The target is a DUF4252 domain-containing protein from Bacteroidales, possibly a single domain of it: MKQNILYKRLAMLFFTIIMTSIVFAQNQLTEQIKRRAAEKVGQMNDYISFMANKNKKANTRLYYKKKALNLFVGCGESYEEDGVRKEGVQMEVTSIKRKTKSRRLMKTYFQSLIDLGYSQVNITSTDIADIKVSQLQKIGENLFVCTCYFEQAFIGYQDGRPIYKDITRKHVKCYVFAEETENGTELMILLGDVTADETRKL

The starting binder is a nanobody of 117 residues: QVQLQESGGGLVEAGGSLRLSCLGSGLPFSRYRMGWFRQAPGKEREFVASISERGSSTNYADSVKGRFTISRDNAKNTVYLQMSSLKPEDTAVYYCAGLRYLRWDVWGQGTQVTVSS

Here is the predicted structure of the unmutated complex.
Amino acid sequence: MKQNILYKRLAMLFFTIIMTSIVFAQNQLTEQIKRRAAEKVGQMNDYISFMANKNKKANTRLYYKKKALNLFVGCGESYEEDGVRKEGVQMEVTSIKRKTKSRRLMKTYFQSLIDLGYSQVNITSTDIADIKVSQLQKIGENLFVCTCYFEQAFIGYQDGRPIYKDITRKHVKCYVFAEETENGTELMILLGDVTADETRKL
Amino acid sequence: QVQLQESGGGLVEAGGSLRLSCLGSGLPFSRYRMGWFRQAPGKEREFVASISERGSSTNYADSVKGRFTISRDNAKNTVYLQMSSLKPEDTAVYYCAGLRYLRWDVWGQGTQVTVSS
């Protein structure tokens, strides 16, 4: 009698289809999260460029500082991770003229961009589509982290002439909060510390 | 907006027990890691205990480990602090708080616990 063998083969096929559908759905969610993380980094980079741009009015540049800070955990103020209170997210700063790296509160770093002494500043960054995003790592019941990698080119001008140029490879920690709602899982993505990996001459 | 209201405080003799309750209203309670803090007069507010969003993990300050137990009932939007073997140094205003997006951003008004010797 071959009907038991046929039933077992159909059951195995059904199971395989279900498992394949589950993997496909997980991959789509993961890719959506990575795209959203890259978009958040792109927003940060746009706001950095706008706040540094001396052609914009002072009030406009301060508005972009506020917008940029709101992309980060704590909105530039204190937060707590793993039971440890942190004063705020940090930007690691380096340049081709510095011997050591230093870290600054993100709010202090953004204000320093606004206050730079150049006559003009141009900051350009990796396009969103080219931002590399690490795999997600679960660090809590509803919390994941990943890392986004990008580059920023900085050009400082004096009286229309470029007097300083560099390019820095950076990475930024991204917190992914997954919250269950009536309409399914809602995602909130907030940025963490930014690390300067390497600075070189342009 | 989540609102938190504590209850169950009062006067108790040393060695006694109390159970504090914290009722949440507003957004779904289960999205918050919940905690208890306390503040004695003239002192800074200090951490007492916390419990994860679904109750799977807990943390306690060293000064209360083994004497206090935090628990939650998300169906009732309530978090509890069972306090046992109370000491005069446990006298404080006890606050319930909710953590979201890595910040303790929702706080109750507090309930007084007084432990007499």

The site on the target combines nonpolar side chains (V73, Y79, L143, Y175, F177, M188 and L190, mostly on strands) with acidic ones, including E80, E179 and the loop residue E141. Numbering runs sequentially along each chain and follows no antibody scheme. All structures and outcomes here are computed, so real binding may differ.

Q: The first candidate has two substitutions in the binder's CDR3, L to I at position 99 and Y to H at position 101. L99 only grazes the target's E80, while Y101 rests against F177, E179, M188 and L190 and hydrogen-bonds to E179. What happens?

A: The pair is predicted to destabilize the complex severely. No reliable pose emerges. Histidine may cover the nonpolar surface poorly, but the two substitutions cannot be judged separately.

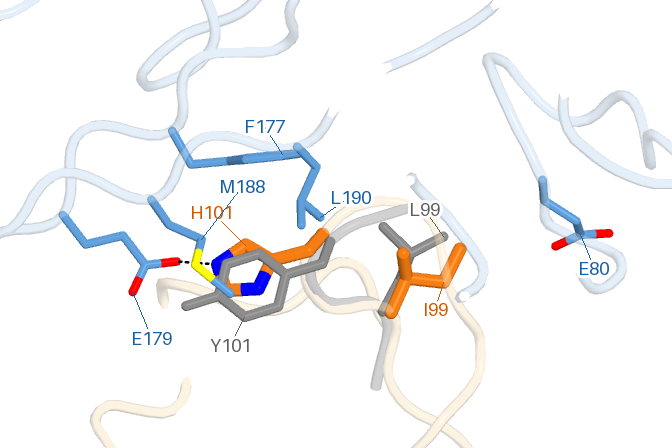
Y to H at position 101 and L to I at position 99, with old side chains gray, new ones orange, and target E80, F177, E179, M188 and L190 blue. Dashes in these pictures mark polar contacts in a single prediction; the discussion ignores those that don't recur across predictions.

Q: Again from the starting design, how does Y to N at position 101 fare alone, replacing the ring that lies on the target's F177, M188 and L190?

A: It is a large predicted loss, and the binder cannot be placed with confidence. Asparagine can form hydrogen bonds, but it is probably too short and polar to stand in for the ring.

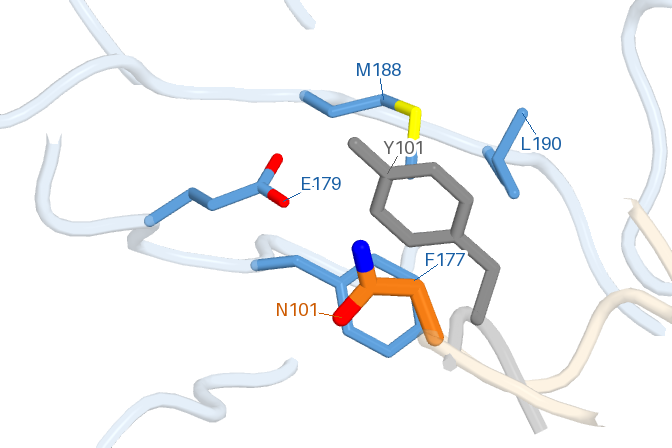
Y to N at position 101, with target F177, E179, M188 and L190.

Q: What if Y to N at position 101 comes with R to P at position 31, where the CDR1 arginine leans on the target's E179?

A: This candidate is far inferior to the start by the score, with no dependable pose. The asparagine produces such a loss by itself, so little can be learned about the proline.

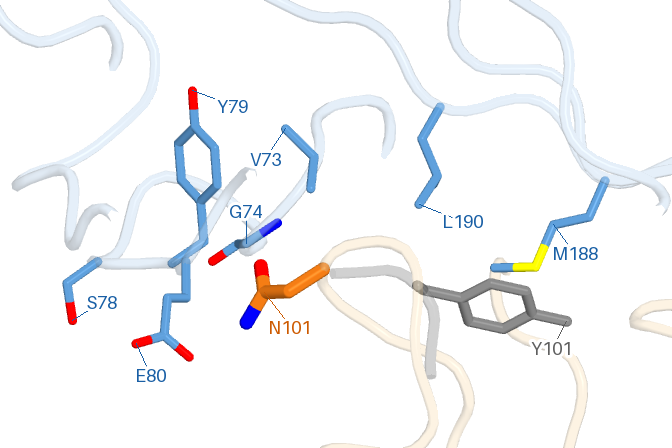
Y to N at position 101, with target V73, G74, S78, Y79, E80, M188 and L190.

Q: Y to E at position 101 exchanges the hydrogen-bond partner of the target's E179 for an acid. What follows?

A: The substitution is predicted to impair binding greatly, leaving the pose uncertain. Glutamate would likely bring a negative charge beside E179 while uncovering the nonpolar surface. The starting design remains the best design so far.

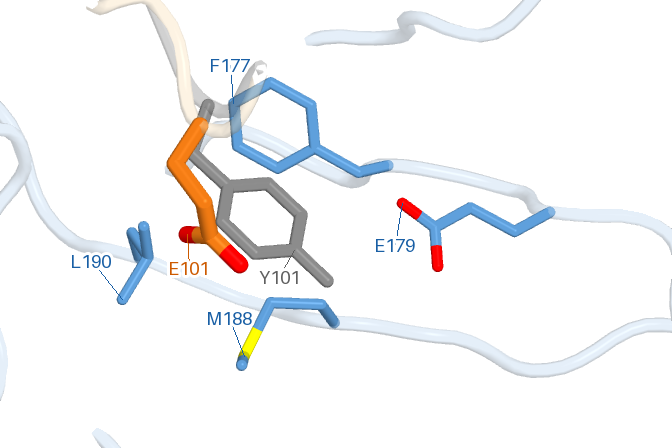
Y to E at position 101, overlaid on the earlier design's pose, with target F177, E179, M188 and L190.

Q: The binder's L102 nestles among the target's V73, Y79, Y175 and F177, and its backbone hydrogen-bonds to that of E80. What does L to F at position 102 do?

A: It is predicted to stabilize the complex, and this becomes the best design so far. F102 keeps those contacts and also packs against the target's E80, E81 and L143. The larger, flat ring probably fills this aromatic-lined patch more completely.

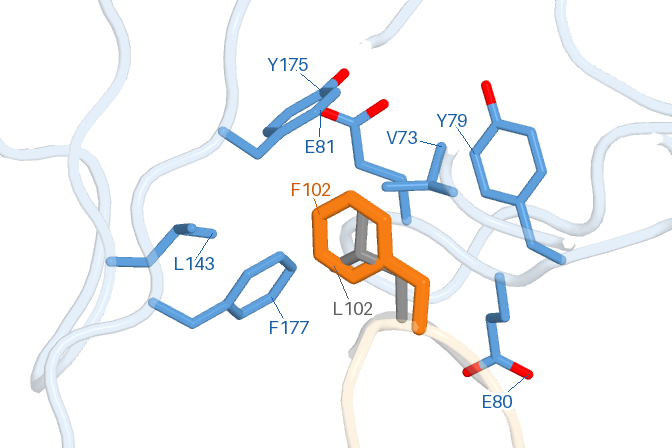
L to F at position 102, with target V73, Y79, E80, E81, L143, Y175 and F177.

Q: With F102 in place, what comes of R to Y at position 100, where the CDR3 arginine forms a salt bridge with the target's E179?

A: The result is a predicted loss, so arginine stays. Y100 hydrogen-bonds to E179 and lies against it, but a neutral side chain apparently does not make up for the charge pair.

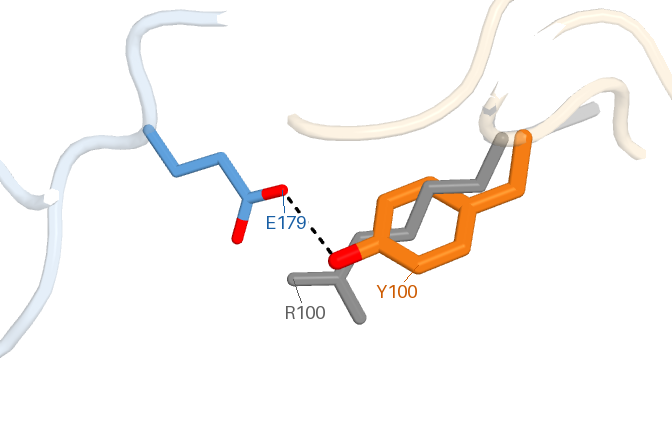
R to Y at position 100, with target E179.

Q: Consider R to H at position 31 with Y to V at position 101. In the best design so far, R31 touches the target's E179 and makes a salt bridge with E186, and Y101 covers F177, M188 and L190. How does the pair compare?

A: It is far inferior by the score and yields no trustworthy pose. Valine is nonpolar but may be too small to span the tyrosine's surface, although H31 could also contribute.

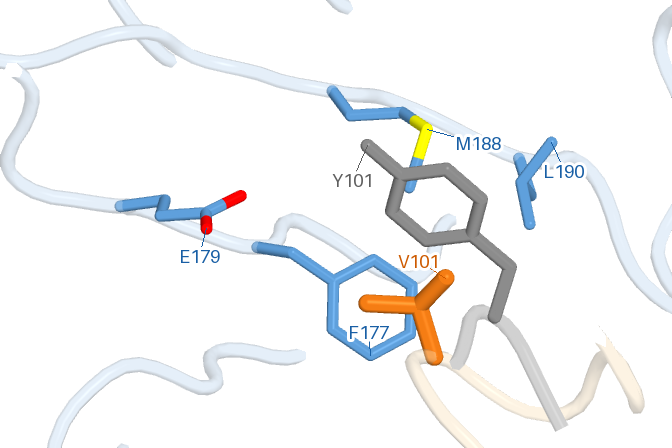
Y to V at position 101, with target F177, E179, M188 and L190.

Q: The next candidate carries E to Q at position 53, in CDR2, and L to M at position 99. E53 has a backbone hydrogen bond with the target's E141, and their negative charges sit close together. L99 has no lasting contact. What is the effect?

A: Together they are predicted to improve binding, and both enter the best design so far. Q53 keeps the backbone bond without the like charge. M99 settles against the target's E80, while the binder's W104 stops packing there. Reduced repulsion, the new packing or both could explain the gain.

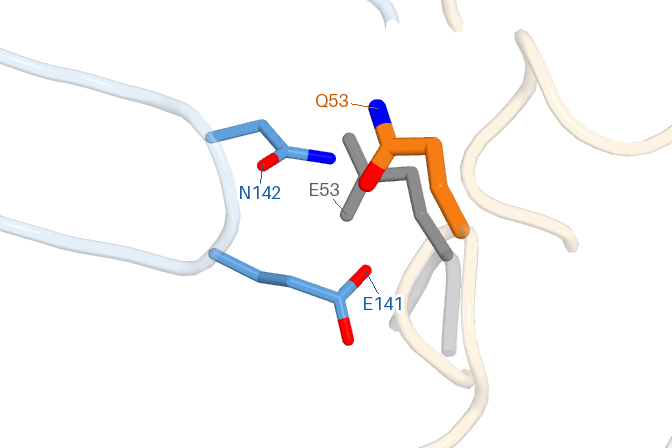
E to Q at position 53, with target E141 and N142.

Q: The binder's W104, in CDR3, still hydrogen-bonds to the target's E80. How does W to N at position 104 turn out?

A: It is predicted to destabilize the complex strongly, and no convincing pose is found. Asparagine can also donate a hydrogen bond, so tryptophan's reach or bulk probably matters, perhaps by supporting the loop.

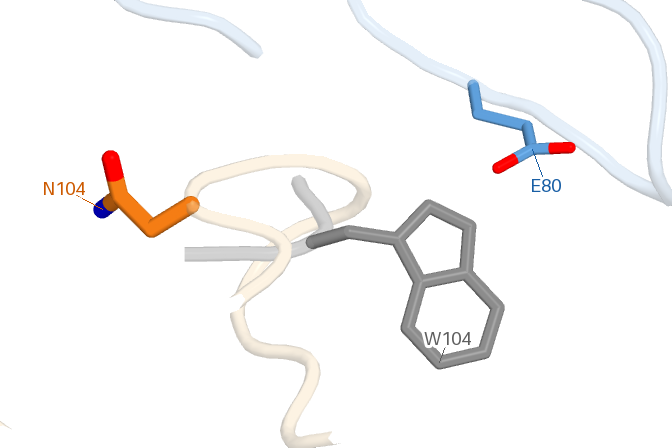
W to N at position 104, with target E80.

Q: In CDR2, S56 hydrogen-bonds to the target's E141 through both backbone and side chain. What about S to N at position 56?

A: A large predicted loss follows. N56 hardly reaches E141. The binder's R54 gains a salt bridge with E141 but loses its hydrogen bond to the target's N142. The binder's Q53 also loses its bond to E141, and R31 its packing on E179. The bigger side chain seems to unsettle a closely fitted loop.

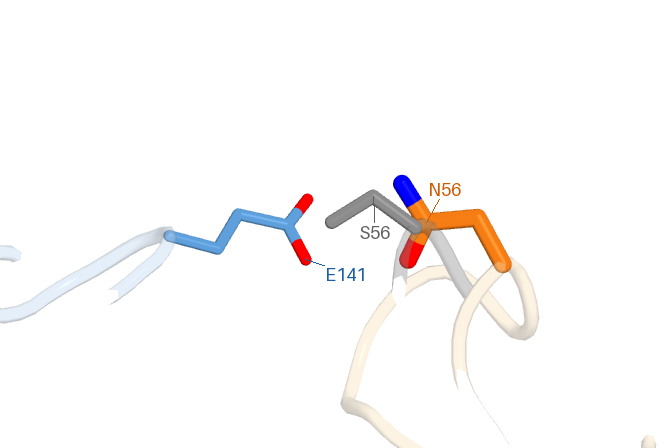
S to N at position 56, with target E141.

Q: R to V at position 31 replaces the arginine that packs against the target's E179 and pairs with E186. Which way does this go?

A: The candidate is superior by the score and becomes the best design so far. V31 keeps the packing on E179 and gives up the salt bridge. The contacts do not explain the gain, though a compact side chain may cost less to hold still than a long, flexible one.

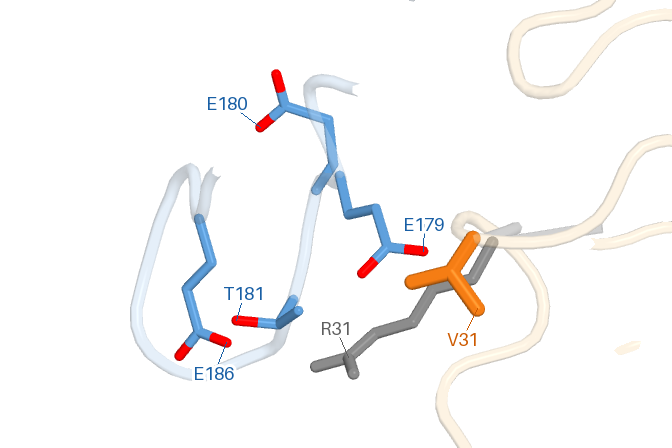
R to V at position 31, with target E179, E180, T181 and E186.

Q: What results from Y to D at position 101 plus F to N at position 102, replacing the binder rings that cover the target's nonpolar surface from V73 and Y79 to M188 and L190?

A: The pair is predicted to impair binding severely, with no reliable placement of the binder. Short polar groups probably cannot cover that surface, and the aspartate may repel E179. Their separate shares are unknown.

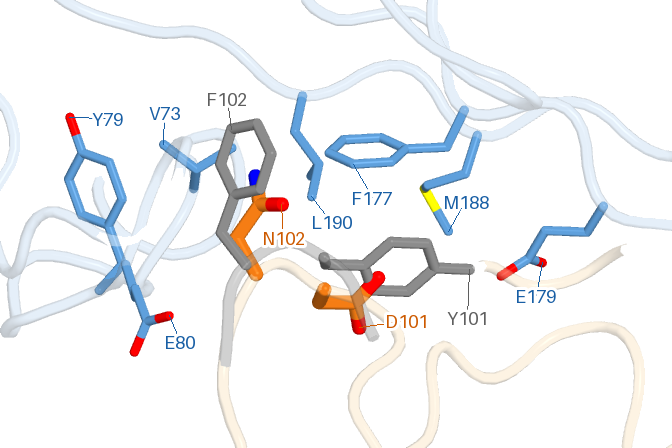
Y to D at position 101 and F to N at position 102, overlaid on the earlier design's pose, with target V73, Y79, E80, F177, E179, M188 and L190.

Q: Now take R to Y at position 33, in CDR1, with M to K at position 99. R33 has no persistent target contact, and M99 rests on the target's E80. How do they fare?

A: By the score, this candidate is far inferior. K99 forms a salt bridge with E80 and a hydrogen bond to its backbone, while Y33 makes no stable contact. Elsewhere, the binder's S30 and S56 lose hydrogen bonds to the target's E180 and E141, respectively. The binder may have shifted, but either substitution could be responsible.

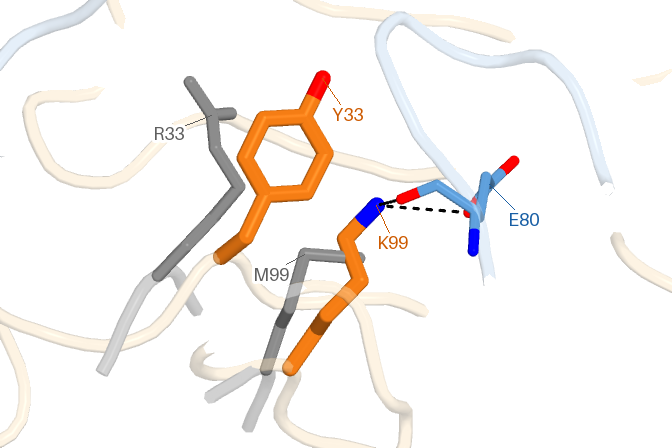
M to K at position 99 and R to Y at position 33, with target E80.

Q: The binder's F102 fills the patch around the target's Y79, L143, Y175 and F177. What does F to I at position 102 bring?

A: It brings a large predicted loss and no confident placement. Since leucine supports a pose here, shape probably matters as well as hydrophobicity. Isoleucine branches next to the backbone, which may hinder packing or the backbone bond to the target's E80.

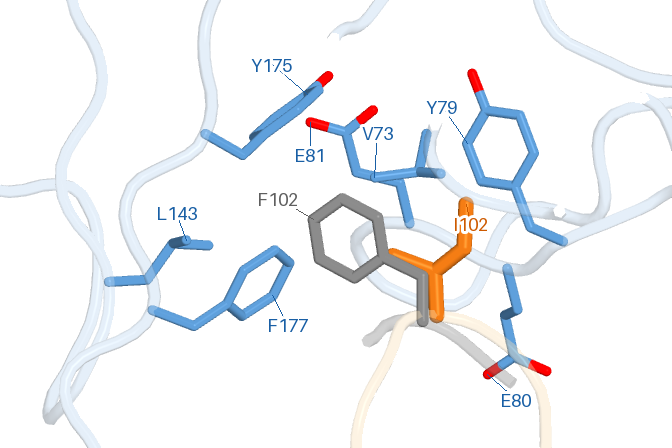
F to I at position 102, overlaid on the earlier design's pose, with target V73, Y79, E80, E81, L143, Y175 and F177.

Q: R to K at position 100 puts another positive residue where arginine pairs with the target's E179. What is the outcome?

A: It is predicted to impair binding, although K100 keeps the salt bridge. The contacts alone do not account for this. Arginine's broad guanidinium group may simply engage the carboxylate better than lysine's amine.

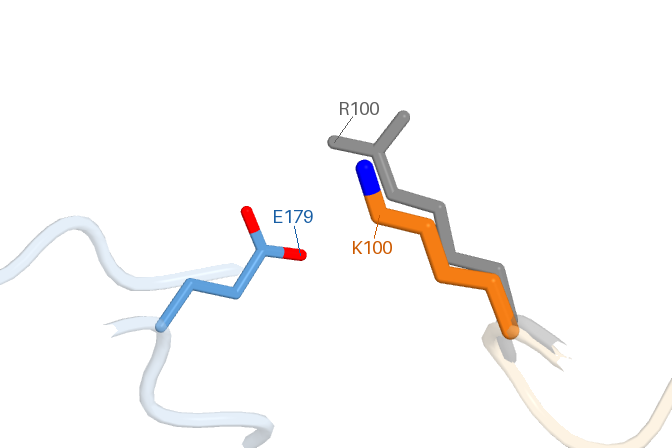
R to K at position 100, with target E179.

Q: The binder's S52, in CDR2, sits against the target's E141 and hydrogen-bonds to it. How does S to D at position 52 compare?

A: It is predicted to destabilize the complex. D52 loses those contacts and places a negative charge near E141, and the binder's Q53 and R54 each lose a backbone hydrogen bond to that residue. Repulsion is the likely cause.

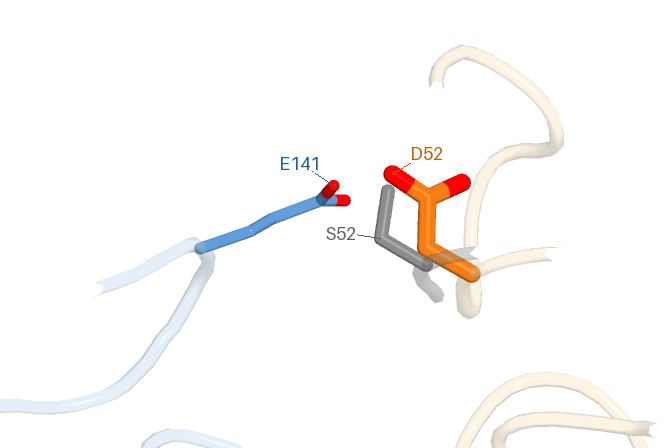
S to D at position 52, with target E141.

Q: In CDR3, R103 lies along the target's G74 and Y79 and hydrogen-bonds to the G74 backbone. What happens with R to H at position 103?

A: The candidate is inferior by the score. H103 merely brushes the target's S78, probably because it is too short to reach arginine's partners.

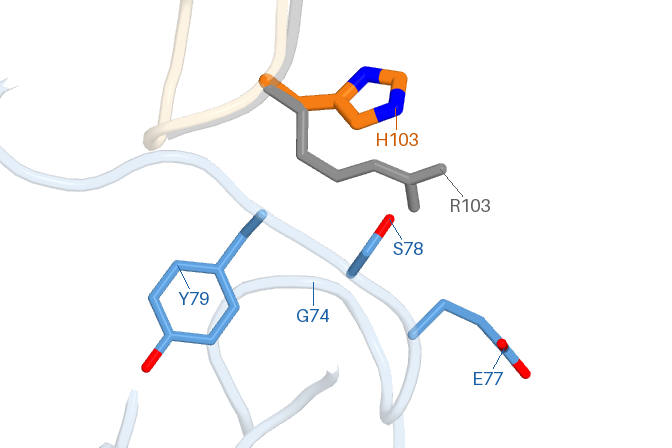
R to H at position 103, with target G74, E77, S78 and Y79.

Q: And what of R to H at position 100, the binder's salt-bridge partner for the target's E179?

A: The predicted loss is large. H100 keeps only a hydrogen bond to E179. Being short and mostly neutral, histidine likely offers neither arginine's reach nor its charge.

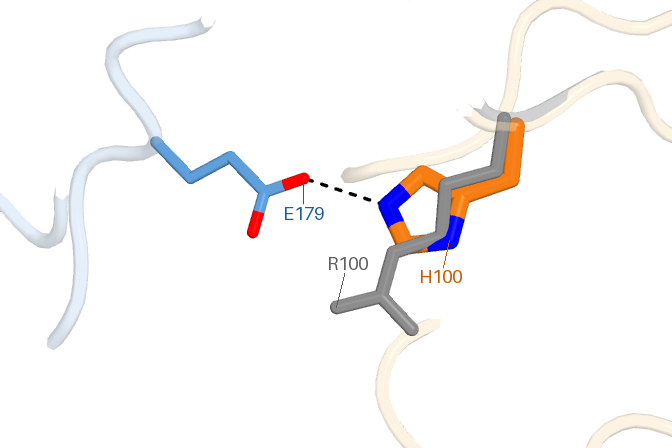
R to H at position 100, with target E179.

The best design overall combines R to V at position 31, E to Q at position 53, L to M at position 99 and L to F at position 102. It is far superior to the start by the score, and its interface is predicted with confidence.

Its sequence is: QVQLQESGGGLVEAGGSLRLSCLGSGLPFSVYRMGWFRQAPGKEREFVASISQRGSSTNYADSVKGRFTISRDNAKNTVYLQMSSLKPEDTAVYYCAGMRYFRWDVWGQGTQVTVSS

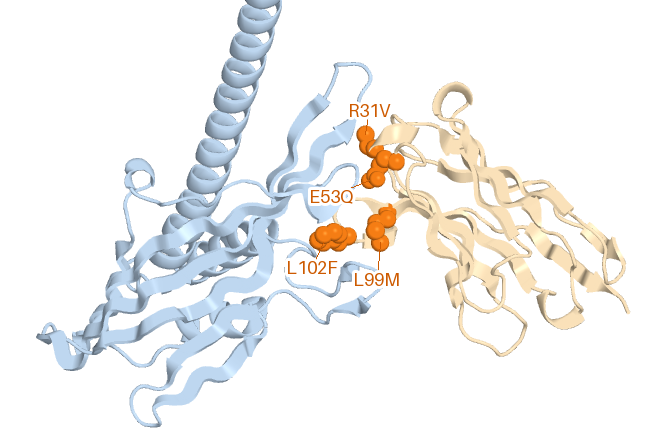
The whole final complex, with the target pale blue, the binder pale orange and the side chains that differ from the start as orange spheres.

The predictions favor a binder whose CDR3 lays aromatic rings on the target's nonpolar surface: tyrosine at position 101 over F177, M188 and L190, and phenylalanine at 102 among V73, Y79, L143, Y175 and F177. Around them, they favor arginine at 100 for the target's E179, arginine at 103 for G74 and Y79, and tryptophan at 104 for E80. In CDR2, small serines at 52 and 56 suit the target's E141. Valine is preferred to arginine at 31, while glutamine at 53 and methionine at 99 are supported only as a pair.

The predictions argue against short polar or acidic residues at binder position 101, isoleucine at 102, asparagine at 56 or 104, and added negative charge beside the target's E141. A salt bridge alone does not ensure a predicted gain here, so each charge pair is best judged together with the packing and hydrogen bonds around it.